User: How can a nanobody grip a surface of NrfJ, from Betaproteobacteria, where greasy side chains lie among polar groups that need hydrogen-bond partners once water is displaced?

The target sequence is MKTIITLLSLFALAGTAIAEPQPGAPSGNPAAASQYPNQGKVLETMDASIYTYIQVSTDKAPVWLAVSKIKVAKGDTIRYPSGAPMTNFHSKSLNRTFETIIFLDKIEVVKK

The starting nanobody is EVQLVESGGGLVQPGRSLTLSCAASGFTFSIKAMTWYRQAPGKQRELVAFILAEDTYYADSVKGRFTISRDNAKNSIYLQMNSLRPEDTALYYCAATRGISTSELTSPAYWGQGTQVTVSS

Co-folded model of the target and the binder:
């Protein structure tokens, strides 16, 4: 079984999200929600190097994210894409090894 | 356009060392990460190491033995491979990505041709 097939599936998901939200979309567009299907509360956050590291709550154990620098605070609610974790990632700037961490290009901070 | 050229592969005995190089040319300003992959015969291609800004990542199978580094003046990355084992035998590819997400790391925008590393007595 080839990992390449899995990569093609990820491309298909990314492509479909762009086409729907643009013209006349009402509040609560389902295509926009499926683009960022995950949501959680920020438990910890820190900026380092070119990333913002965010620990986010989930229904299970909290998850670490590394994203392009963004203004976010503890207690904020964020929405974010799905992504595969990297294991044993070492951050030089934090001098810290994350057992698992998900790298993402973008997230949304949910306004209250 | 970005072009990637690997070099430094060869036949080495177990326990020895080898350094791979990958030189990037063209519009390299858009690259966020550079990555080494490898593919052994009959196996799926696997990520070996990447460098993103000053941070590095290694697959568990090579951690402690391989070191990735970058020379920005030469637009090049290197893979220092120490304590080589027969299971390190593979075609090694250099790749480059424009984003930092794990999905983009698994589908890089730019690929080199590969350089063969063979570890055997």
């Amino acid at each position: 079984m080839k990992t390449i097939i899995t990569l093609l599936s990820l491309f298909a998901l990314a492509g479909t999200a762009i086409a729907e939200p643009q013209p006349g979309a009402p509040s609560g567009n389902p295509a926009a929600a499926s683009q960022y299907p995950n949501q959680g509360k920020v438990l910890e956050t820190m900026d380092a190097s070119i990333y913002t590291y965010i620990q986010v709550s989930t229904d299970k154990a909290p998850v670490w994210l590394a994203v392009s620098k963004i203004k976010v605070a503890k207690g904020d609610t964020i929405r974010y894409p799905s992504g595969a974790p990297m294991t044993n990632f070492h951050s030089k700037s934090l001098n810290r090894t994350f057992e698992t961490i998900i790298f993402l290009d973008k997230i949304e901070v949910v306004k209250k | 356009e970005v072009q990637l050229v690997e070099s430094g592969g060869g036949l080495v005995q177990p326990g020895r060392s080898l350094t791979l190089s990958c030189a990037a040319s063209g519009f390299t300003f858009s690259i966020k990460a550079m990555t080494w992959y490898r593919q052994a015969p009959g196996k799926q291609r696997e990520l070996v190491a990447f460098i993103l800004a000053e941070d590095t990542y290694y697959a568990d199978s090579v951690k402690g033995r391989f070191t990735i580094s970058r020379d920005n003046a030469k637009n090049s990355i290197y893979l220092q491979m120490n304590s080589l084992r027969p299971e390190d035998t593979a075609l090694y590819y250099c790749a480059a990505t424009r984003g930092i997400s794990t999905s983009e790391l698994t589908s890089p925008a730019y690929w080199g041709q590969g350089t063969q590393v063979t570890v055997s007595s």

Model: It has to match both shape and chemistry. Every structure here is computed, and each outcome comes from comparing predicted interfaces, with nothing measured. All mutations are in the binder, and numbering runs sequentially along each chain, without an antibody scheme.

User: What happens with tyrosine 57 to phenylalanine in CDR2, plus serine 107 to glycine in CDR3?

Model: The starting design has no reliable placement, so its contacts are unknown. Computed binding goes up, and this mutant becomes the parent. Phe57 rests against target Met86 and Phe89, while Gly107 makes no lasting contact. Dropping the hydroxyl may suit that greasy patch, though either mutation could be responsible.

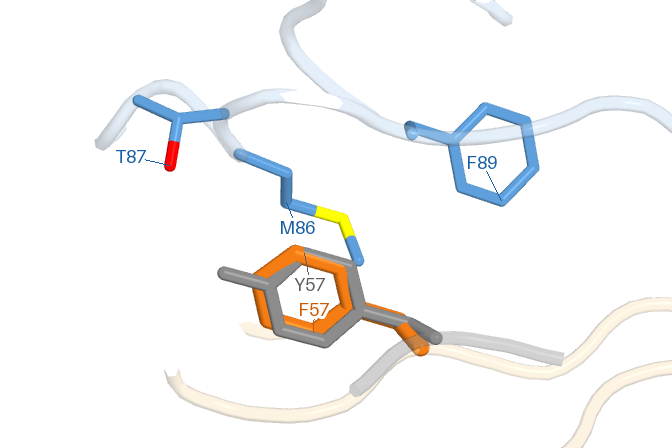
Tyrosine 57 to phenylalanine near target Met86, Thr87 and Phe89, with the old side chain gray, the new one orange and target residues blue. Dashes in these pictures mark polar contacts in a single prediction; the text goes by what most predictions agree on, which may be fewer bonds.

User: And threonine 56 to aspartate with phenylalanine 57 to leucine?

Model: In CDR2, Thr56 grazes target Phe89 and His90, and Phe57 covers target Met86 and Phe89. The mutant comes out behind in the prediction, so the parent stays. No dependable pose emerges; the added charge or the lost ring could be the cause.

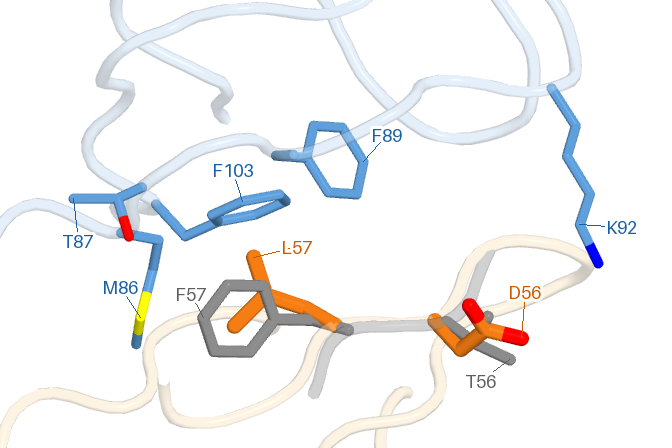
Threonine 56 to aspartate and phenylalanine 57 to leucine, near target Met86 and Phe89.

User: What about leucine 52 to tryptophan with serine 101 to asparagine?

Model: Leu52 in CDR2 nestles against target Ile50, Tyr51 and Phe103. Ser101 in CDR3 meets target Leu104 and makes a backbone hydrogen bond to target Asp105. Computed binding goes down sharply, and placement becomes uncertain. Both replacements are larger, so either might crowd the interface.

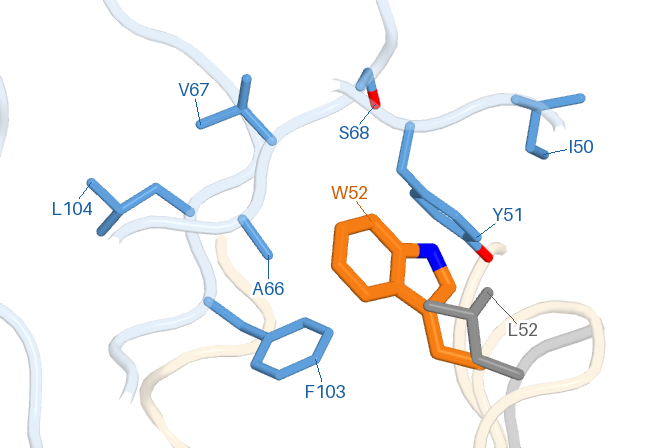
Leucine 52 to tryptophan, near target Ile50, Tyr51 and Phe103.

User: Suppose serine 101 to asparagine comes with aspartate 55 to threonine?

Model: Ser101 has the contacts just described. Asp55 in CDR2 hydrogen-bonds to the target's Tyr51 and Lys92 backbone, and leans on its Phe89. This pair falls far behind in the prediction, with no settled pose. Threonine may miss those bonds, but Asn101, shared with the previous mutant, is also suspect.

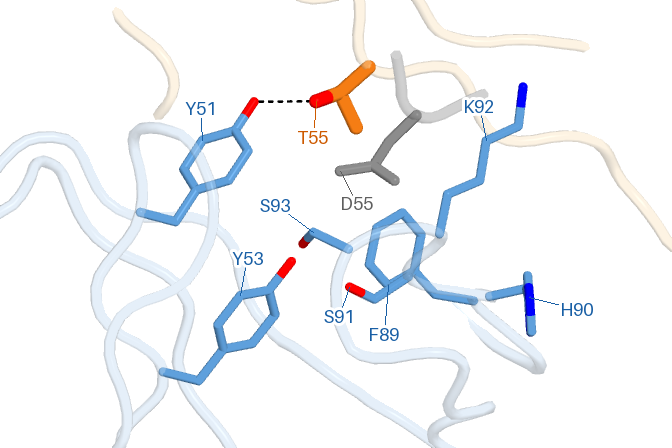
Aspartate 55 to threonine, near target Tyr51, Phe89 and Lys92.

User: How about alanine 53 to glycine with threonine 102 to alanine?

Model: Ala53 in CDR2 contacts target Ile50, and Thr102 in CDR3 brushes target Met86 and Phe103. Computed binding goes down, leaving no trustworthy placement. Both mutations remove packing surface, and glycine may also loosen the loop.

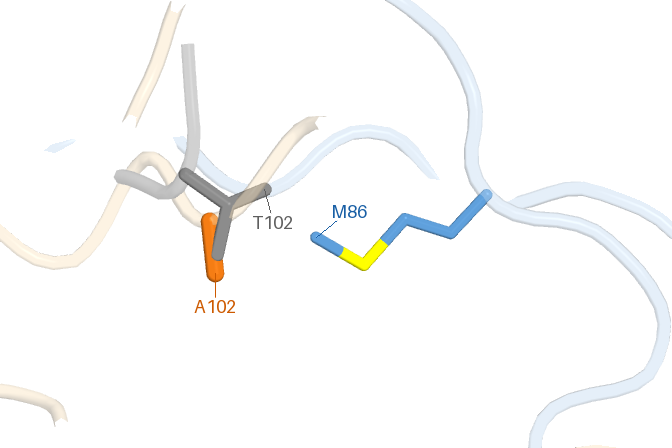
Threonine 102 to alanine, near target Met86.

User: What do threonine 28 to isoleucine and threonine 97 to asparagine do?

Model: Neither Thr28 in CDR1 nor Thr97 in CDR3 consistently touches the target. The mutant comes out ahead in the prediction and becomes the parent. The new residues make no stable contact either, while binder Phe50 loses target Phe103 and binder Phe57 loses target Phe89. These contacts do not explain the gain.

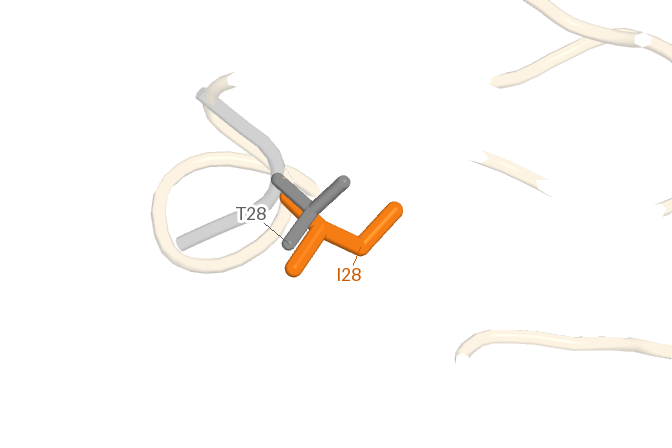
Threonine 28 to isoleucine, with the old binder laid onto the new pose and no target residue close enough to draw.

User: And threonine 102 to alanine alone?

Model: In this parent, Thr102 sits against target Met86. Computed binding goes down steeply, and the pose is no longer reliable. Alanine probably leaves too little side chain to meet the methionine. The earlier pair containing this mutation loses less, but has a different parent.

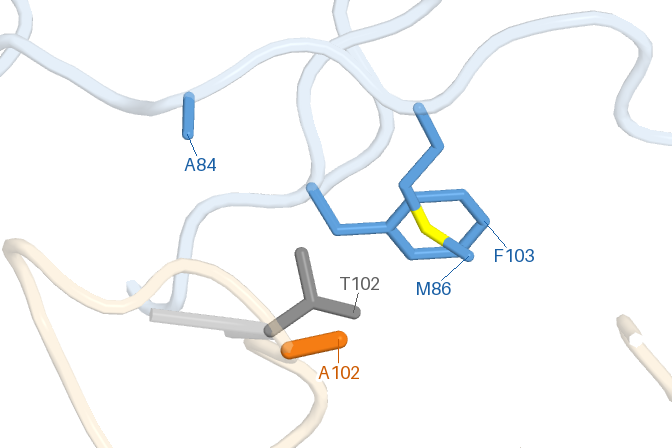
Threonine 102 to alanine, near target Ala84, Met86 and Phe103.

User: What follows from leucine 52 to methionine with glutamate 54 to proline?

Model: Leu52 touches target Ile50, Tyr51 and Phe103, while its CDR2 neighbor Glu54 skims target Ser49, Lys92 and Ser93. The prediction puts this mutant behind. The pose moves: Met52 keeps the two aromatic partners, Pro54 meets target Lys92, and neither Met52 nor binder Ala53 reaches target Ile50.

New hydrogen bonds link binder Asp60 to target Thr87, binder Lys63 to that residue's backbone, and binder Thr102 to the backbone of target Ala84. They apparently fail to offset the lost packing or proline's constraint on the loop.

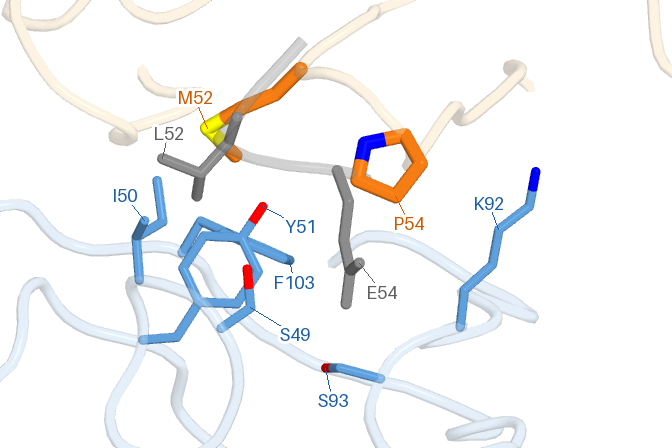
Leucine 52 to methionine and glutamate 54 to proline, near target Ile50, Tyr51, Lys92 and Phe103.

User: What about phenylalanine 29 to glutamate?

Model: Phe29 in CDR1 has no regular target partner. Computed binding goes down. Glu29 has none either, yet the binder shifts. Phenylalanine here often supports the loop from within, so a charge might disturb its shape.

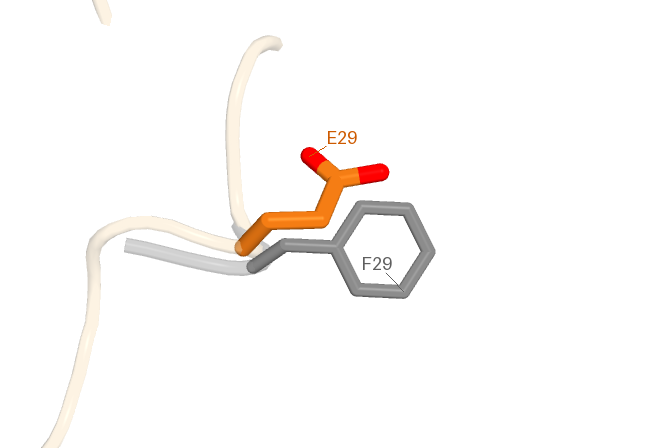
Phenylalanine 29 to glutamate, with the old binder laid onto the new pose and no target residue close enough to draw.

User: And isoleucine 100 to threonine with serine 101 to valine?

Model: Both CDR3 residues make backbone hydrogen bonds to target Asp105, and Ile100 presses against target Tyr51, Val67 and Phe103. The mutant comes out far behind in the prediction and cannot be placed with confidence. Threonine may be too polar for that patch, or branched valine may distort the bonding backbone.

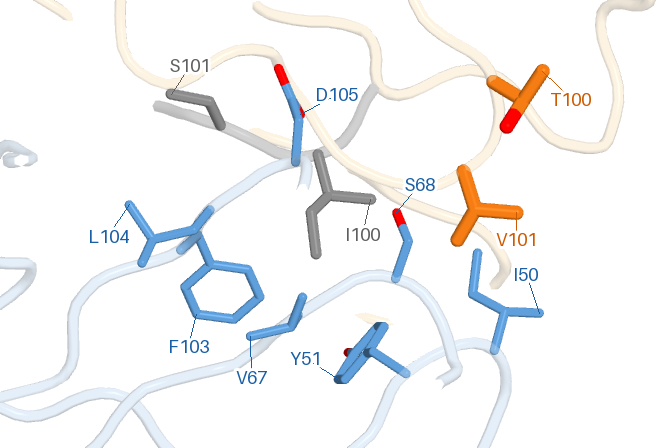
Isoleucine 100 to threonine and serine 101 to valine, laid onto the parent's pose near target Val67, Leu104 and Asp105.

User: How does aspartate 55 to asparagine fare?

Model: Asp55 still bonds to the target's Tyr51 and Lys92 backbone, beside its Phe89. Computed binding goes down a long way, with no clear pose. Asparagine is similar in size but replaces an accepting oxygen with a donor and loses the charge, suggesting that the carboxylate itself matters.

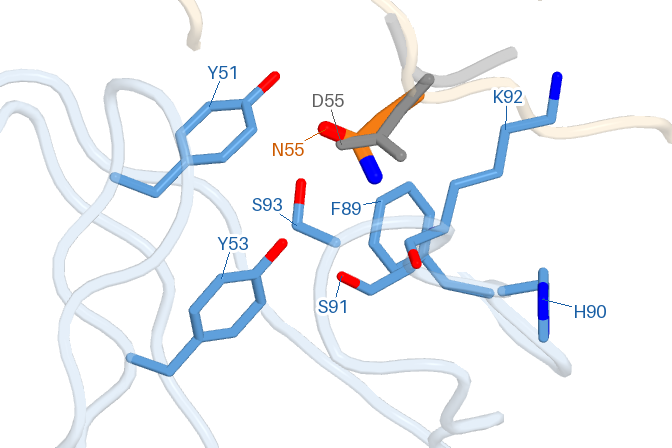
Aspartate 55 to asparagine, near target Tyr51, Phe89 and Lys92.

User: What about phenylalanine 57 to leucine alone?

Model: Phe57 now lies against target Met86 only. Leucine comes out behind in the prediction. It reaches both target Met86 and Phe89, but binder Ile100 loses target Tyr51. A flat ring may seat the whole interface better, even with fewer partners of its own.

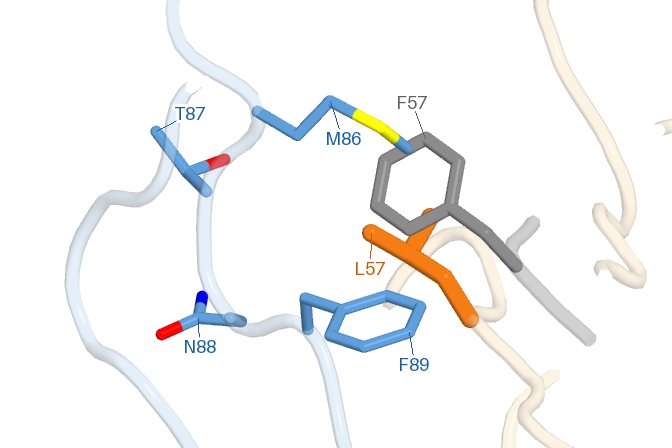
Phenylalanine 57 to leucine, near target Met86, Thr87 and Phe89.

User: And isoleucine 100 to valine?

Model: Ile100 contacts target Tyr51, Val67 and Phe103, with its backbone bonded to target Asp105. Computed binding goes down. Valine keeps all those partners but, being one carbon smaller, probably fills the space less fully.

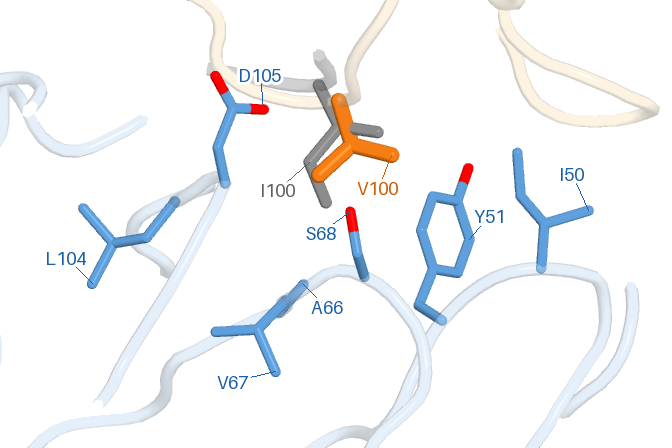
Isoleucine 100 to valine, near target Tyr51, Val67 and Asp105.

User: What does aspartate 55 to tyrosine do?

Model: Asp55 bridges the target's Tyr51 and Lys92 backbone while touching its Phe89. In the prediction the mutant lands far behind, without a convincing pose. A bulky neutral ring probably cannot reproduce the compact carboxylate's hydrogen bonds.

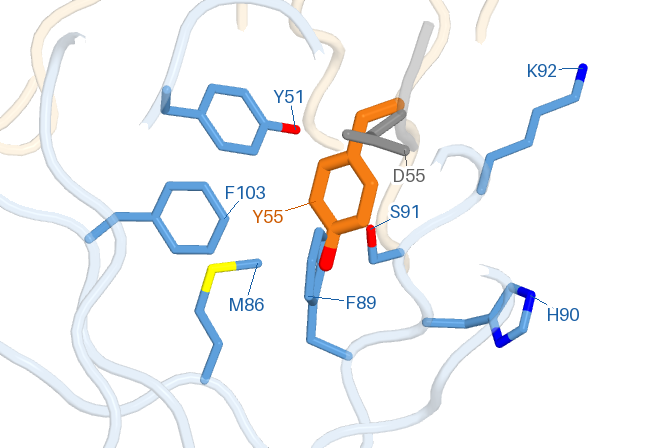
Aspartate 55 to tyrosine, laid onto the parent's pose near target Tyr51, Phe89 and Lys92.

User: How about alanine 33 to leucine?

Model: Ala33 in CDR1 makes no persistent target contact. Computed binding goes up greatly, making this the parent. Leu33 also lacks a stable target partner, but binder Phe50 regains target Phe103, binder Leu52 adds a backbone hydrogen bond to target Tyr51, and binder Phe57 reaches target Thr87. Binder Ile100 lets go of target Phe103. Leucine may fill space within the nanobody and brace CDR2.

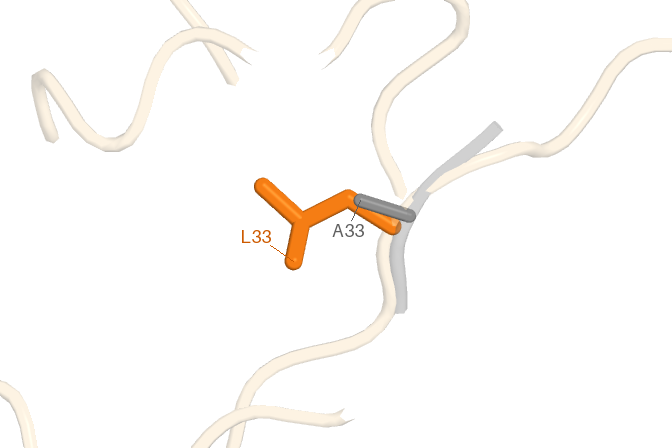
Alanine 33 to leucine, with no target residue close enough to draw.

User: And aspartate 55 to serine with phenylalanine 57 to aspartate?

Model: Asp55 holds its usual partners, target Tyr51, Phe89 and Lys92, and Phe57 spans target Met86, Thr87 and Phe89. Computed binding goes down heavily, and no reliable pose remains. Serine may be too short for the hydrogen bonds, while aspartate would bring charge to a greasy patch; their effects cannot be separated.

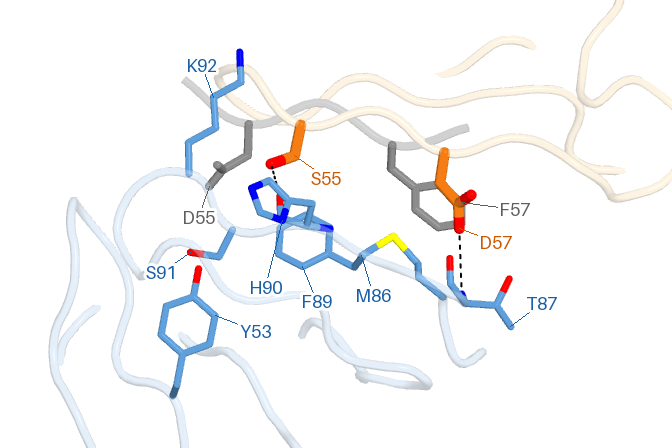
Aspartate 55 to serine and phenylalanine 57 to aspartate, near target Met86, Phe89 and Lys92.

User: Which design is best overall?

Model: It carries tyrosine 57 to phenylalanine, serine 107 to glycine, threonine 28 to isoleucine, threonine 97 to asparagine and alanine 33 to leucine. It comes out far ahead of the start in the prediction, with a confidently modelled interface.

Its sequence is EVQLVESGGGLVQPGRSLTLSCAASGFIFSIKLMTWYRQAPGKQRELVAFILAEDTFYADSVKGRFTISRDNAKNSIYLQMNSLRPEDTALYYCAANRGISTSELTGPAYWGQGTQVTVSS

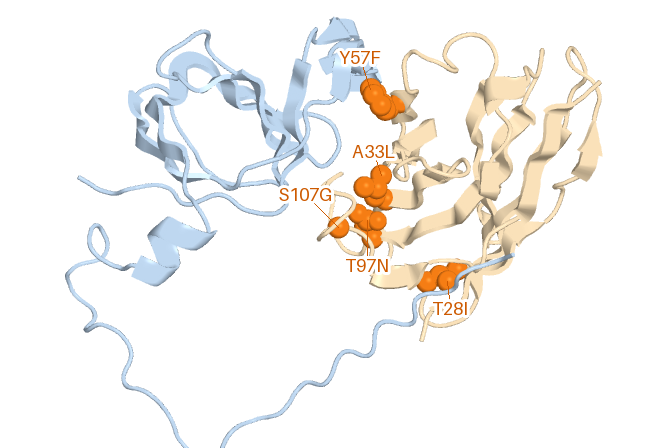
The final complex, with the target pale blue, the binder pale orange and side chains that differ from the start as orange spheres.

User: So what does this target want from a binder?

Model: The predictions favor hydrophobic packing from CDR2 and CDR3, secured by hydrogen bonds. In CDR2, they favor aspartate at 55 for the target's Tyr51 and Lys92 backbone, and phenylalanine at 57 over its Met86 and Phe89. Nonpolar binder Phe50, Leu52 and Ala53 cover target Ile50, Tyr51, Met86 and Phe103, and binder Glu54 bonds to target Ser49, though none is tested alone.

In CDR3, they favor isoleucine at 100 against target Val67 and Leu104, threonine at 102 against target Met86 and Phe103, and, less certainly, a small serine at 101. The backbone at 100 and 101 bonds to target Asp105. Away from the interface, leucine at 33 and phenylalanine at 29 appear to give support.

The predictions argue against replacing the carboxylate at 55, trimming 57, 100 or 102, or putting charge at 29. Extra bulk at 52 or 101 and charge at 57 also look unfavorable, though that evidence comes only from paired mutations.